Shaping a minibinder against TonB

The target is the energy transducer TonB from Thioalkalivibrio sp., possibly a single domain of it. The site is a set of beta strands and neighbouring loops, with a mix of hydrophobic and charged side chains.

Target sequence: MEEGDGEPFEEPGFGAAYLNNPPPEYPRISQRRREQGTVVLWVSVAADGSPVNWRVERSSGHERLDDAALEAVSGWRFEPARRGNRPVAASVLVPMEFRLQ

Starting minibinder, 82 residues: QSEAEAELYAFFPMSRSLYEKLLELSRRSGISMDEIISEFFREMREAARAAGGSSSSSASARAAALADSRAFSEFLDRRRRQ

Backbone model:
Amino acid sequence: MEEGDGEPFEEPGFGAAYLNNPPPEYPRISQRRREQGTVVLWVSVAADGSPVNWRVERSSGHERLDDAALEAVSGWRFEPARRGNRPVAASVLVPMEFRLQ
Amino acid sequence: QSEAEAELYAFFPMSRSLYEKLLELSRRSGISMDEIISEFFREMREAARAAGGSSSSSASARAAALADSRAFSEFLDRRRRQ
Repeated sequence: MEEGDGEPFEEPGFGAAYLNNPPPEYPRISQRRREQGTVVLWVSVAADGSPVNWRVERSSGHERLDDAALEAVSGWRFEPARRGNRPVAASVLVPMEFRLQ
Repeated sequence: QSEAEAELYAFFPMSRSLYEKLLELSRRSGISMDEIISEFFREMREAARAAGGSSSSSASARAAALADSRAFSEFLDRRRRQ
């Protein structure tokens, strides 16, 4: 089976400083209760970099943390996925670790 | 008291296939997915500190910059071989 195009595929990105993606706010109640965990979000990213849809793929075990992560991602901007130099729509998973010192 | 600190969030892009690899390792090893990801971020913070960071908040920011899907894939491959 042939691979097809041979052009490299790059996942959508969200960490570059120019995107200005703020981290989620750690809920105060979660801080007081020492709630921690990792949530995995699924995000559908359009070719222009805008998030089109998002959901919890795997819960952190704490709904309050999951909701904080969703709220943050809903306002993020992404670098779109690319096939060679062409931006394309693609989805990406975003694990977020909430950890207290 | 500070609000949530930068090290309180660690995230990177992950393909579905990479996620499946993580889940398989978790099942085989008996180590939770959360713990595997936490170990990865500890390794990234250690690497950032070794690169010359002077403060822990600086180290966390550099660790976030080092964490990506390629680094995580290599991390998982190393653990699978161990």

At the start, the binder's N-terminal loop runs across target F14, L93 and P95, its first helix meets target V40 and E57, and its second reaches target T38, R58 and E97. Each variant is made from, and compared with, the best design so far, called the template. All structures and binding effects are computed, not measured, and may be mistaken.

What does Y to T at position 19, in the first helix, do? The predicted effect is strongly negative. The tyrosine rests on target V40 and L93, and with threonine the model finds no reliable pose. The shorter side chain probably cannot cover this hydrophobic patch.

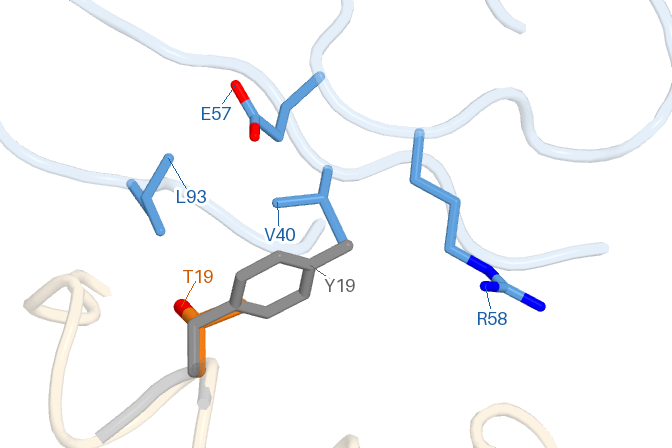
Y to T at position 19 near target V40 and L93, with the old side chain gray, the new one orange and target residues blue. The close-ups each come from a single predicted structure, whose polar contacts are dashed; the text counts only contacts that most of the models share.

How about A to P at loop position 65? It is predicted to be harmless, and the template stays. Neither residue keeps contact with the target, though binder L66 now meets target G15.

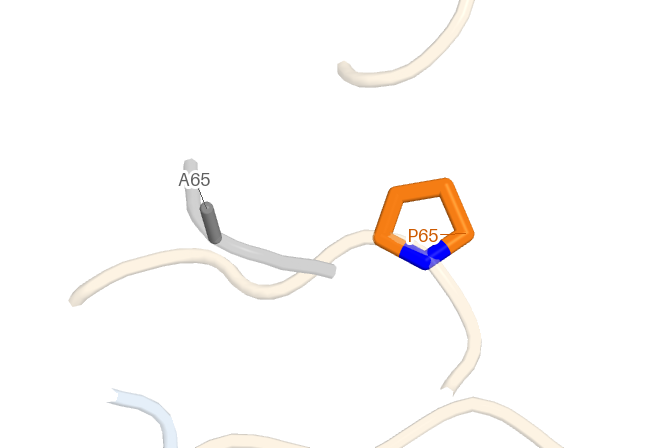
A to P at position 65, with no target residue close enough to draw.

What if the N-terminal loop takes E to R at position 7 and A to F at position 10? Expected affinity hardly moves, so neither is kept. Position 7 only grazes the target either way. The phenylalanine gains packing against target F14 and Y18, but lost second-helix contacts with target V40 and R99 may offset that.

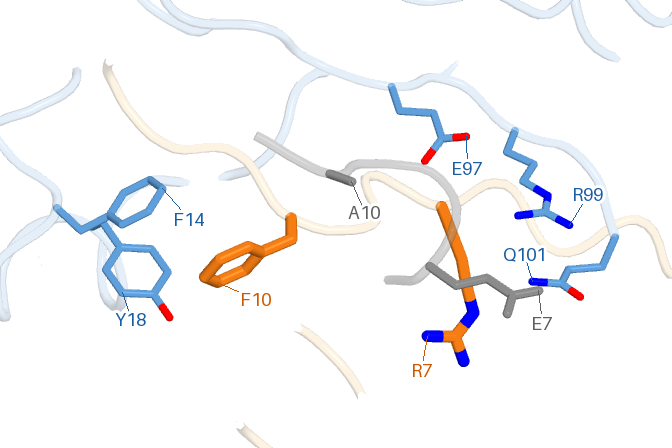
E to R at position 7 and A to F at position 10, with target F14, Y18 and R99.

What comes of F to S at loop position 11? This is a predicted gain, and the variant becomes the template. Phenylalanine lies against target F14, P95 and M96, while serine keeps the F14 contact and hydrogen bonds to the P95 backbone. Binder D34 also gains a salt bridge to target R58. A small hydroxyl group may suit this exposed backbone better than a bulky ring.

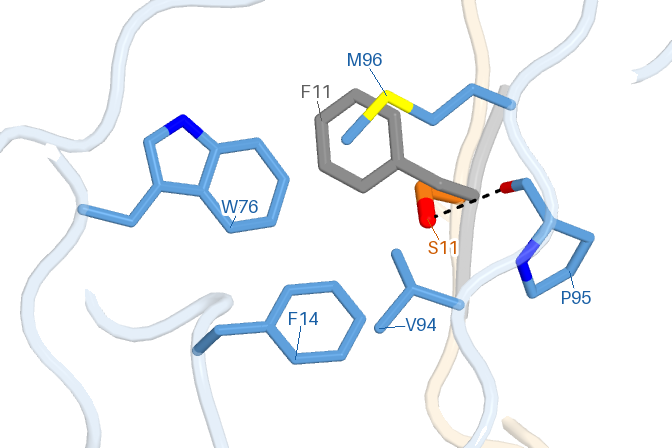
F to S at position 11, with target F14, P95 and M96.

How do F to L at loop position 12 and D to W at position 34, in the second helix, fare? They are expected to reduce affinity sharply. Binder F12 touches target P95 and binder D34 pairs with target R58, but the variant has no dependable pose. Tryptophan removes the charge and may crowd the interface, though the leucine could also contribute.

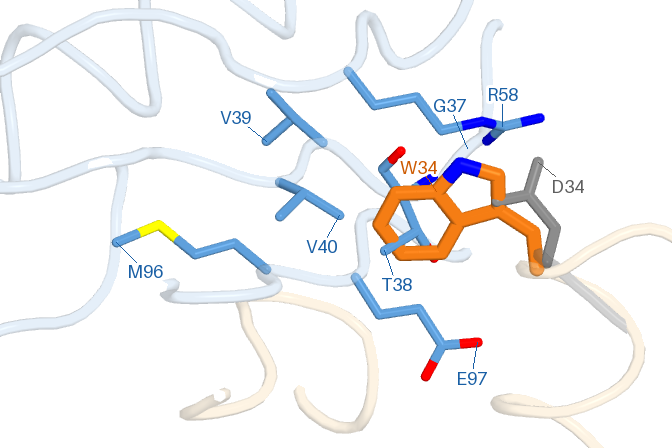
D to W at position 34, with target G37, T38 and R58.

And L to K at loop position 8 with D to E at position 34? The predicted effect is neutral, leaving the template as it is. Glutamate preserves the salt bridge to target R58 and touches target T38. Position 8 trades packing against target R99 and Q101 for a backbone hydrogen bond to R99, perhaps an even exchange.

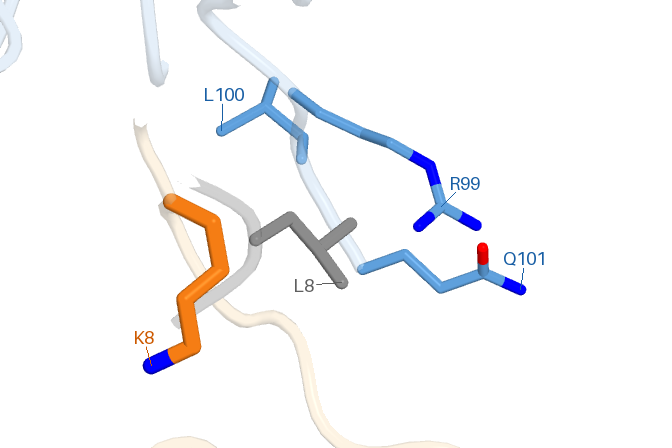
L to K at position 8, with target R99, L100 and Q101.

What happens with P to A at loop position 13? By the model, binding is about as likely as before, and proline stays. Packing against target F14 fades and binder D34 loses its salt bridge, while binder E7 gains a possibly compensating hydrogen bond to target Q101.

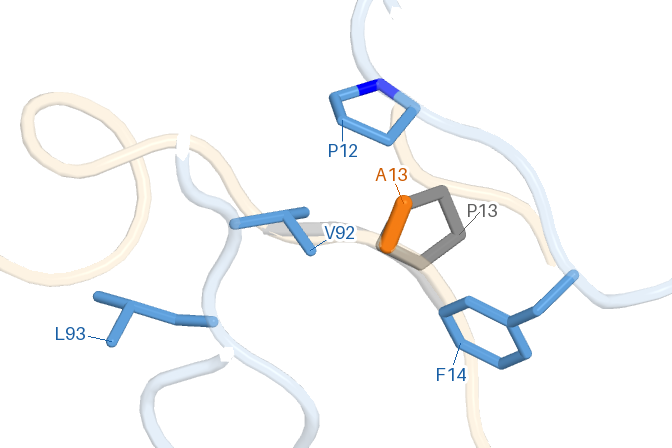
P to A at position 13, with target P12, F14 and V92.

What about M to I at loop position 14? The mutation is predicted to be harmful. Both residues hydrogen bond to the backbone of target L93 and lie against target L93 and P95, so local contacts do not explain it. Branched isoleucine may subtly reposition the binder, whose D34 loses its salt bridge.

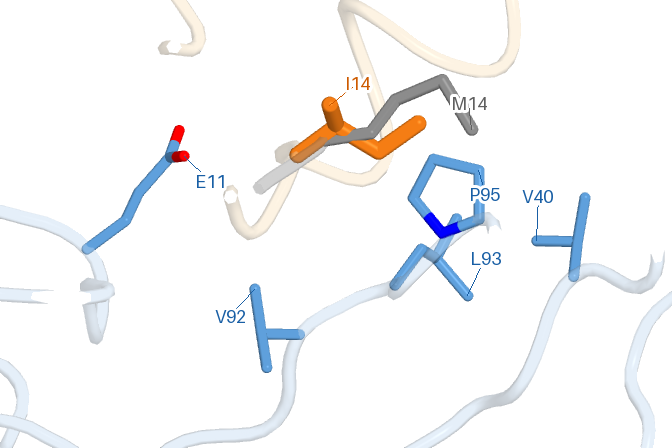
M to I at position 14, with target V40, L93 and P95.

Where do R to F at position 16 and F to K at position 41, in the first and second helices, lead? To a large predicted loss. Binder R16 forms a salt bridge with target E57, despite the positive target R55 nearby, and binder F41 leans on target E97. The variant cannot be placed reliably. Losing the bridge is a plausible cause, but neither mutation is tested alone.

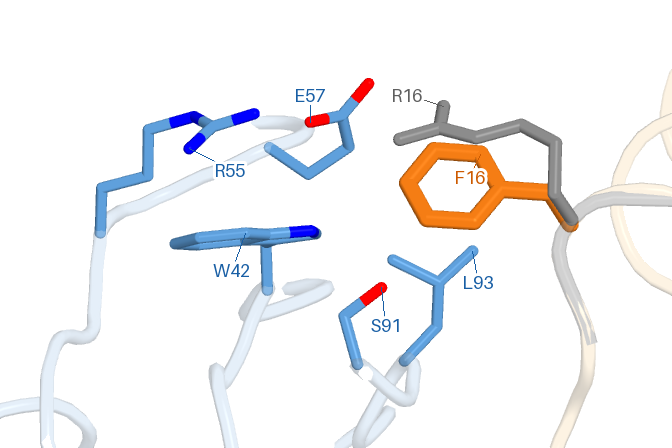
R to F at position 16, with target W42, R55 and E57.

What follows from two loop mutations, A to E at position 6 and A to P at position 65? The pair is expected to enhance affinity, and both enter the template. Binder A6 only brushes target Y26, and neither new residue holds a contact. The pose shifts, so the benefit may be indirect. The proline alone was neutral, but on an earlier template, leaving the credit uncertain.

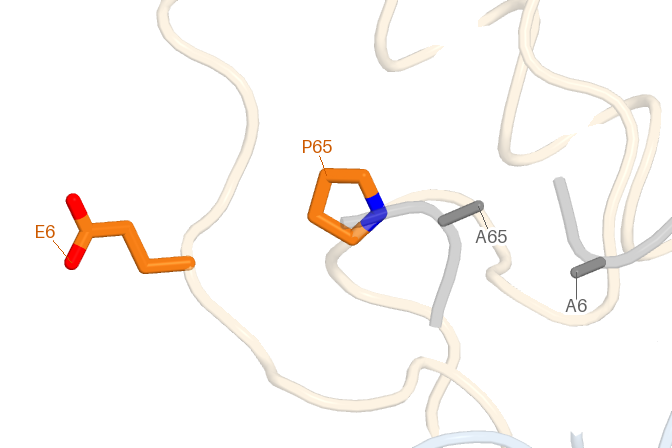
A to E at position 6 and A to P at position 65, with no target residue close enough to draw.

How does the binder take L to Q at position 8 and A to M at position 61, both in loops? It is less likely to bind, by the model. Leucine's packing against target N21 disappears, and glutamine merely skims target E97 and R99. Position 61 stays out of contact, making position 8 the likelier cause.

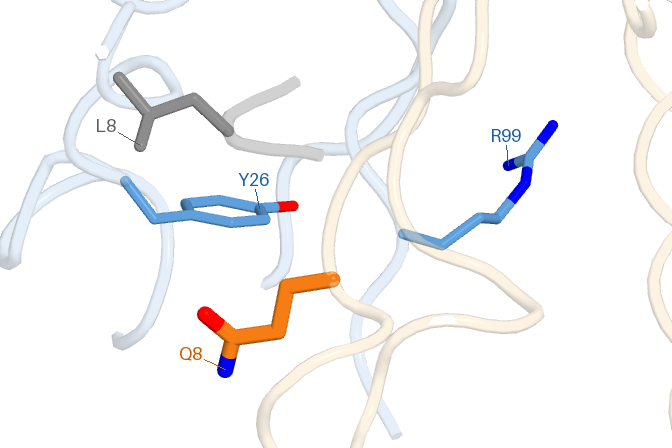
L to Q at position 8, with target Y26 and R99.

What of Y to F at position 9 with S to A at position 58, also in loops? Predicted binding is essentially unchanged, and neither is adopted. Either ring sits against target P23, W76 and M96, with phenylalanine adding target P24, so the hydroxyl looks dispensable. Position 58 makes no lasting contact.

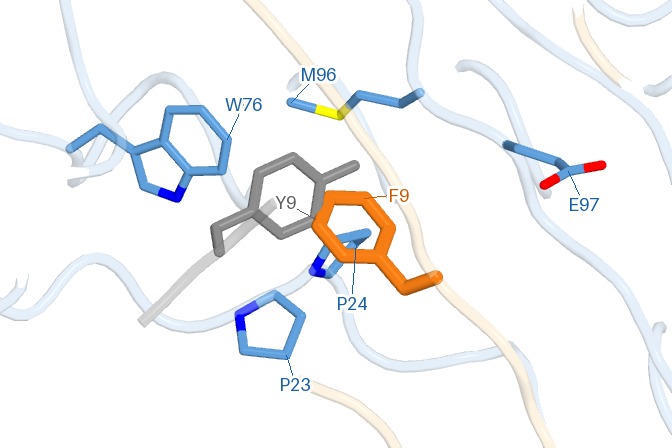
Y to F at position 9, with target P23, P24, W76 and M96.

What do E to I at position 7 and L to F at position 8 bring? The predicted effect is negative. Isoleucine gives the loop a contact with target Y26, and position 8 leaves target N21 for target R99 and Q101. Binder Y19 meanwhile loses target V40, suggesting that the new loop contacts come at the first helix's expense.

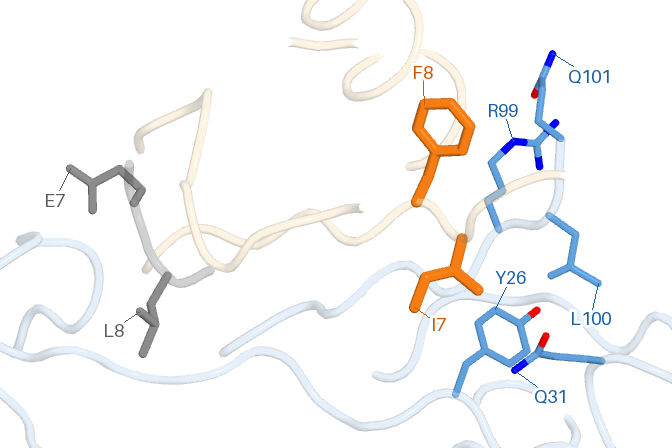
E to I at position 7 and L to F at position 8, with target Y26, R99 and Q101.

How do S to D at position 15 and A to S at position 59 turn out? These loop mutations are expected to reduce affinity. Binder S15 lies against target E11, so aspartate puts two negative charges together. Repulsion is the likely explanation, since position 59 holds no contact either way.

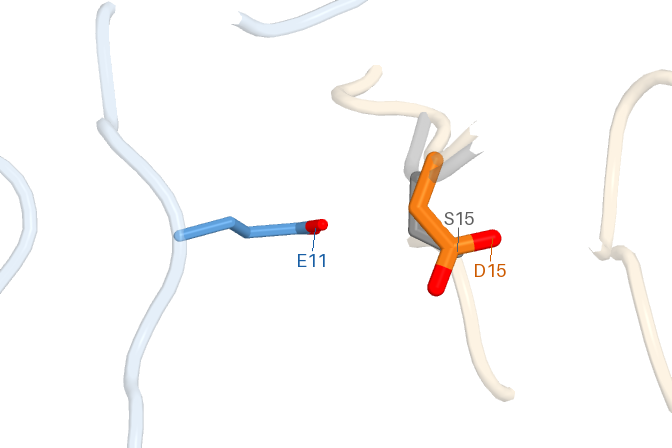
S to D at position 15, with target E11.

What if E to P at position 7 accompanies A to F at position 10? The pair is predicted to be helpful and becomes the template. Neither position had a stable contact. Now binder F10 nestles against target P23, P24 and W76 and forms a backbone hydrogen bond with target E97, while binder Y9 gives up target P23. Aromatic rings suit proline and tryptophan surfaces. Still, F10 sat elsewhere in an earlier, neutral variant, so the changed template or a loop stiffened by P7, itself out of contact, may matter too.

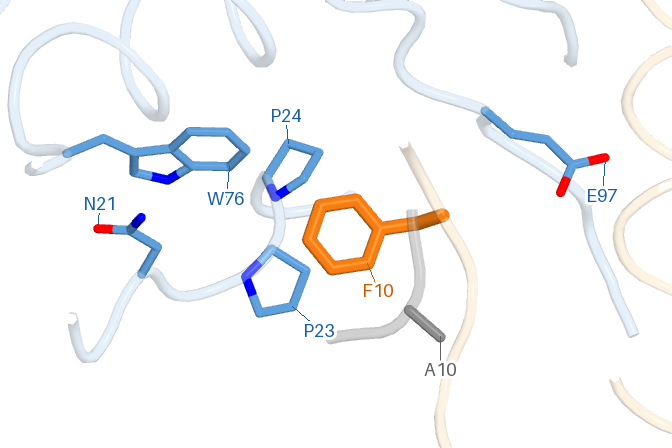
A to F at position 10, with target P23, P24, W76 and E97.

What does D to S at position 34 do? It gives a large predicted loss. In this template the aspartate fits against target G37 and T38. Serine hydrogen bonds to the T38 backbone instead, while binder M33 loses that residue and binder F10 loses target W76. The larger, acidic side chain may help seat the second helix.

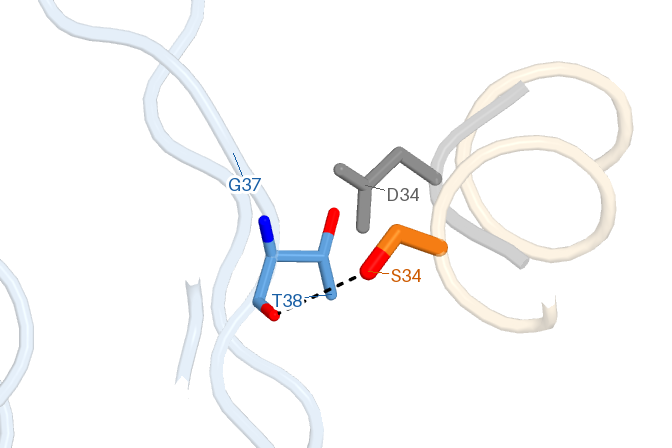
D to S at position 34, with target G37 and T38.

How about P to A at position 13 with A to R at position 59? By the model, this variant is much less likely to bind. Alanine still meets target F14 and position 59 stays clear, so local contacts explain little. Binder F10, however, loses target P23 and W76. The same alanine was harmless earlier, so the arginine or this template's loop arrangement may be responsible.

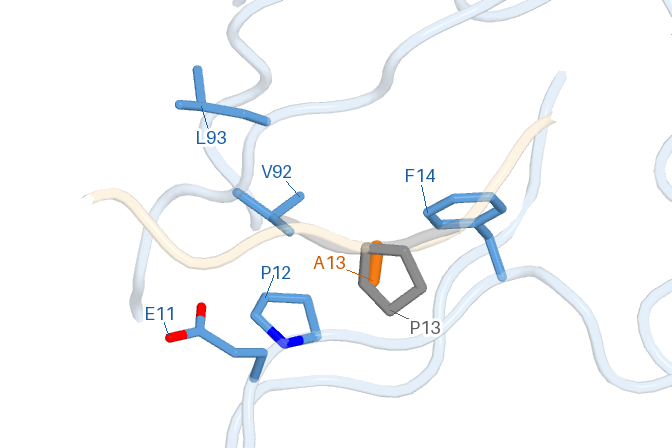
P to A at position 13, with target P12, F14 and L93.

And Y to T at loop position 9 with M to L at position 33, in the second helix? The predicted effect is strongly negative. Methionine spans target T38, V40 and R58, whereas leucine reaches only R58. Position 9 makes just glancing contact either way, yet the pose shifts and binder F10 loses target P23 and W76. Either mutation could be the cause.

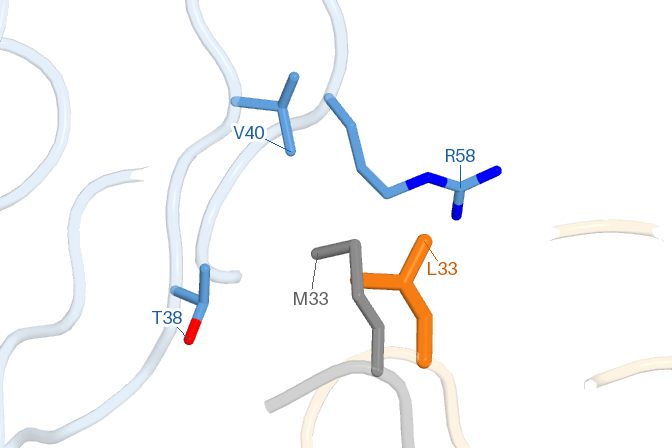
M to L at position 33, with target T38, V40 and R58.

The best design carries A to E at position 6, E to P at position 7, A to F at position 10, F to S at position 11 and A to P at position 65. It is predicted to bind far better than the start, and the model is confident of its interface.

Final sequence: QSEAEEPLYFSFPMSRSLYEKLLELSRRSGISMDEIISEFFREMREAARAAGGSSSSSASARAAPLADSRAFSEFLDRRRRQ

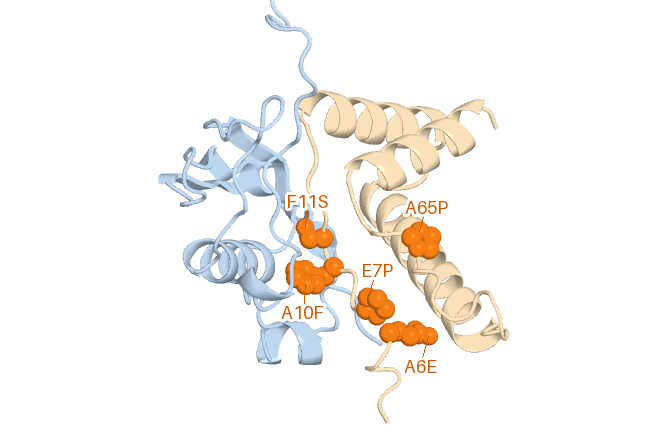
The final complex, with the target pale blue, the binder pale orange and changed side chains as orange spheres.

For this target, the predictions favor a binder loop that hydrogen bonds to the backbone of target L93, P95 and E97. That loop does best with an aromatic ring at 10 against target P23, P24 and W76, a small polar serine at 11 and a flexible methionine at 14, with F12 and P13 retained. In the helices, they favor a positive residue at 16 for target E57, an aromatic at 19 over target V40 and L93, methionine at 33 and an acidic residue at 34, while binder S38 and F41 meet target E97. They argue against shrinking positions 19 or 34 and against isoleucine at 14. Less directly, from paired mutations, they also discourage a bulky ring at 34 and a negative charge at 15, beside target E11.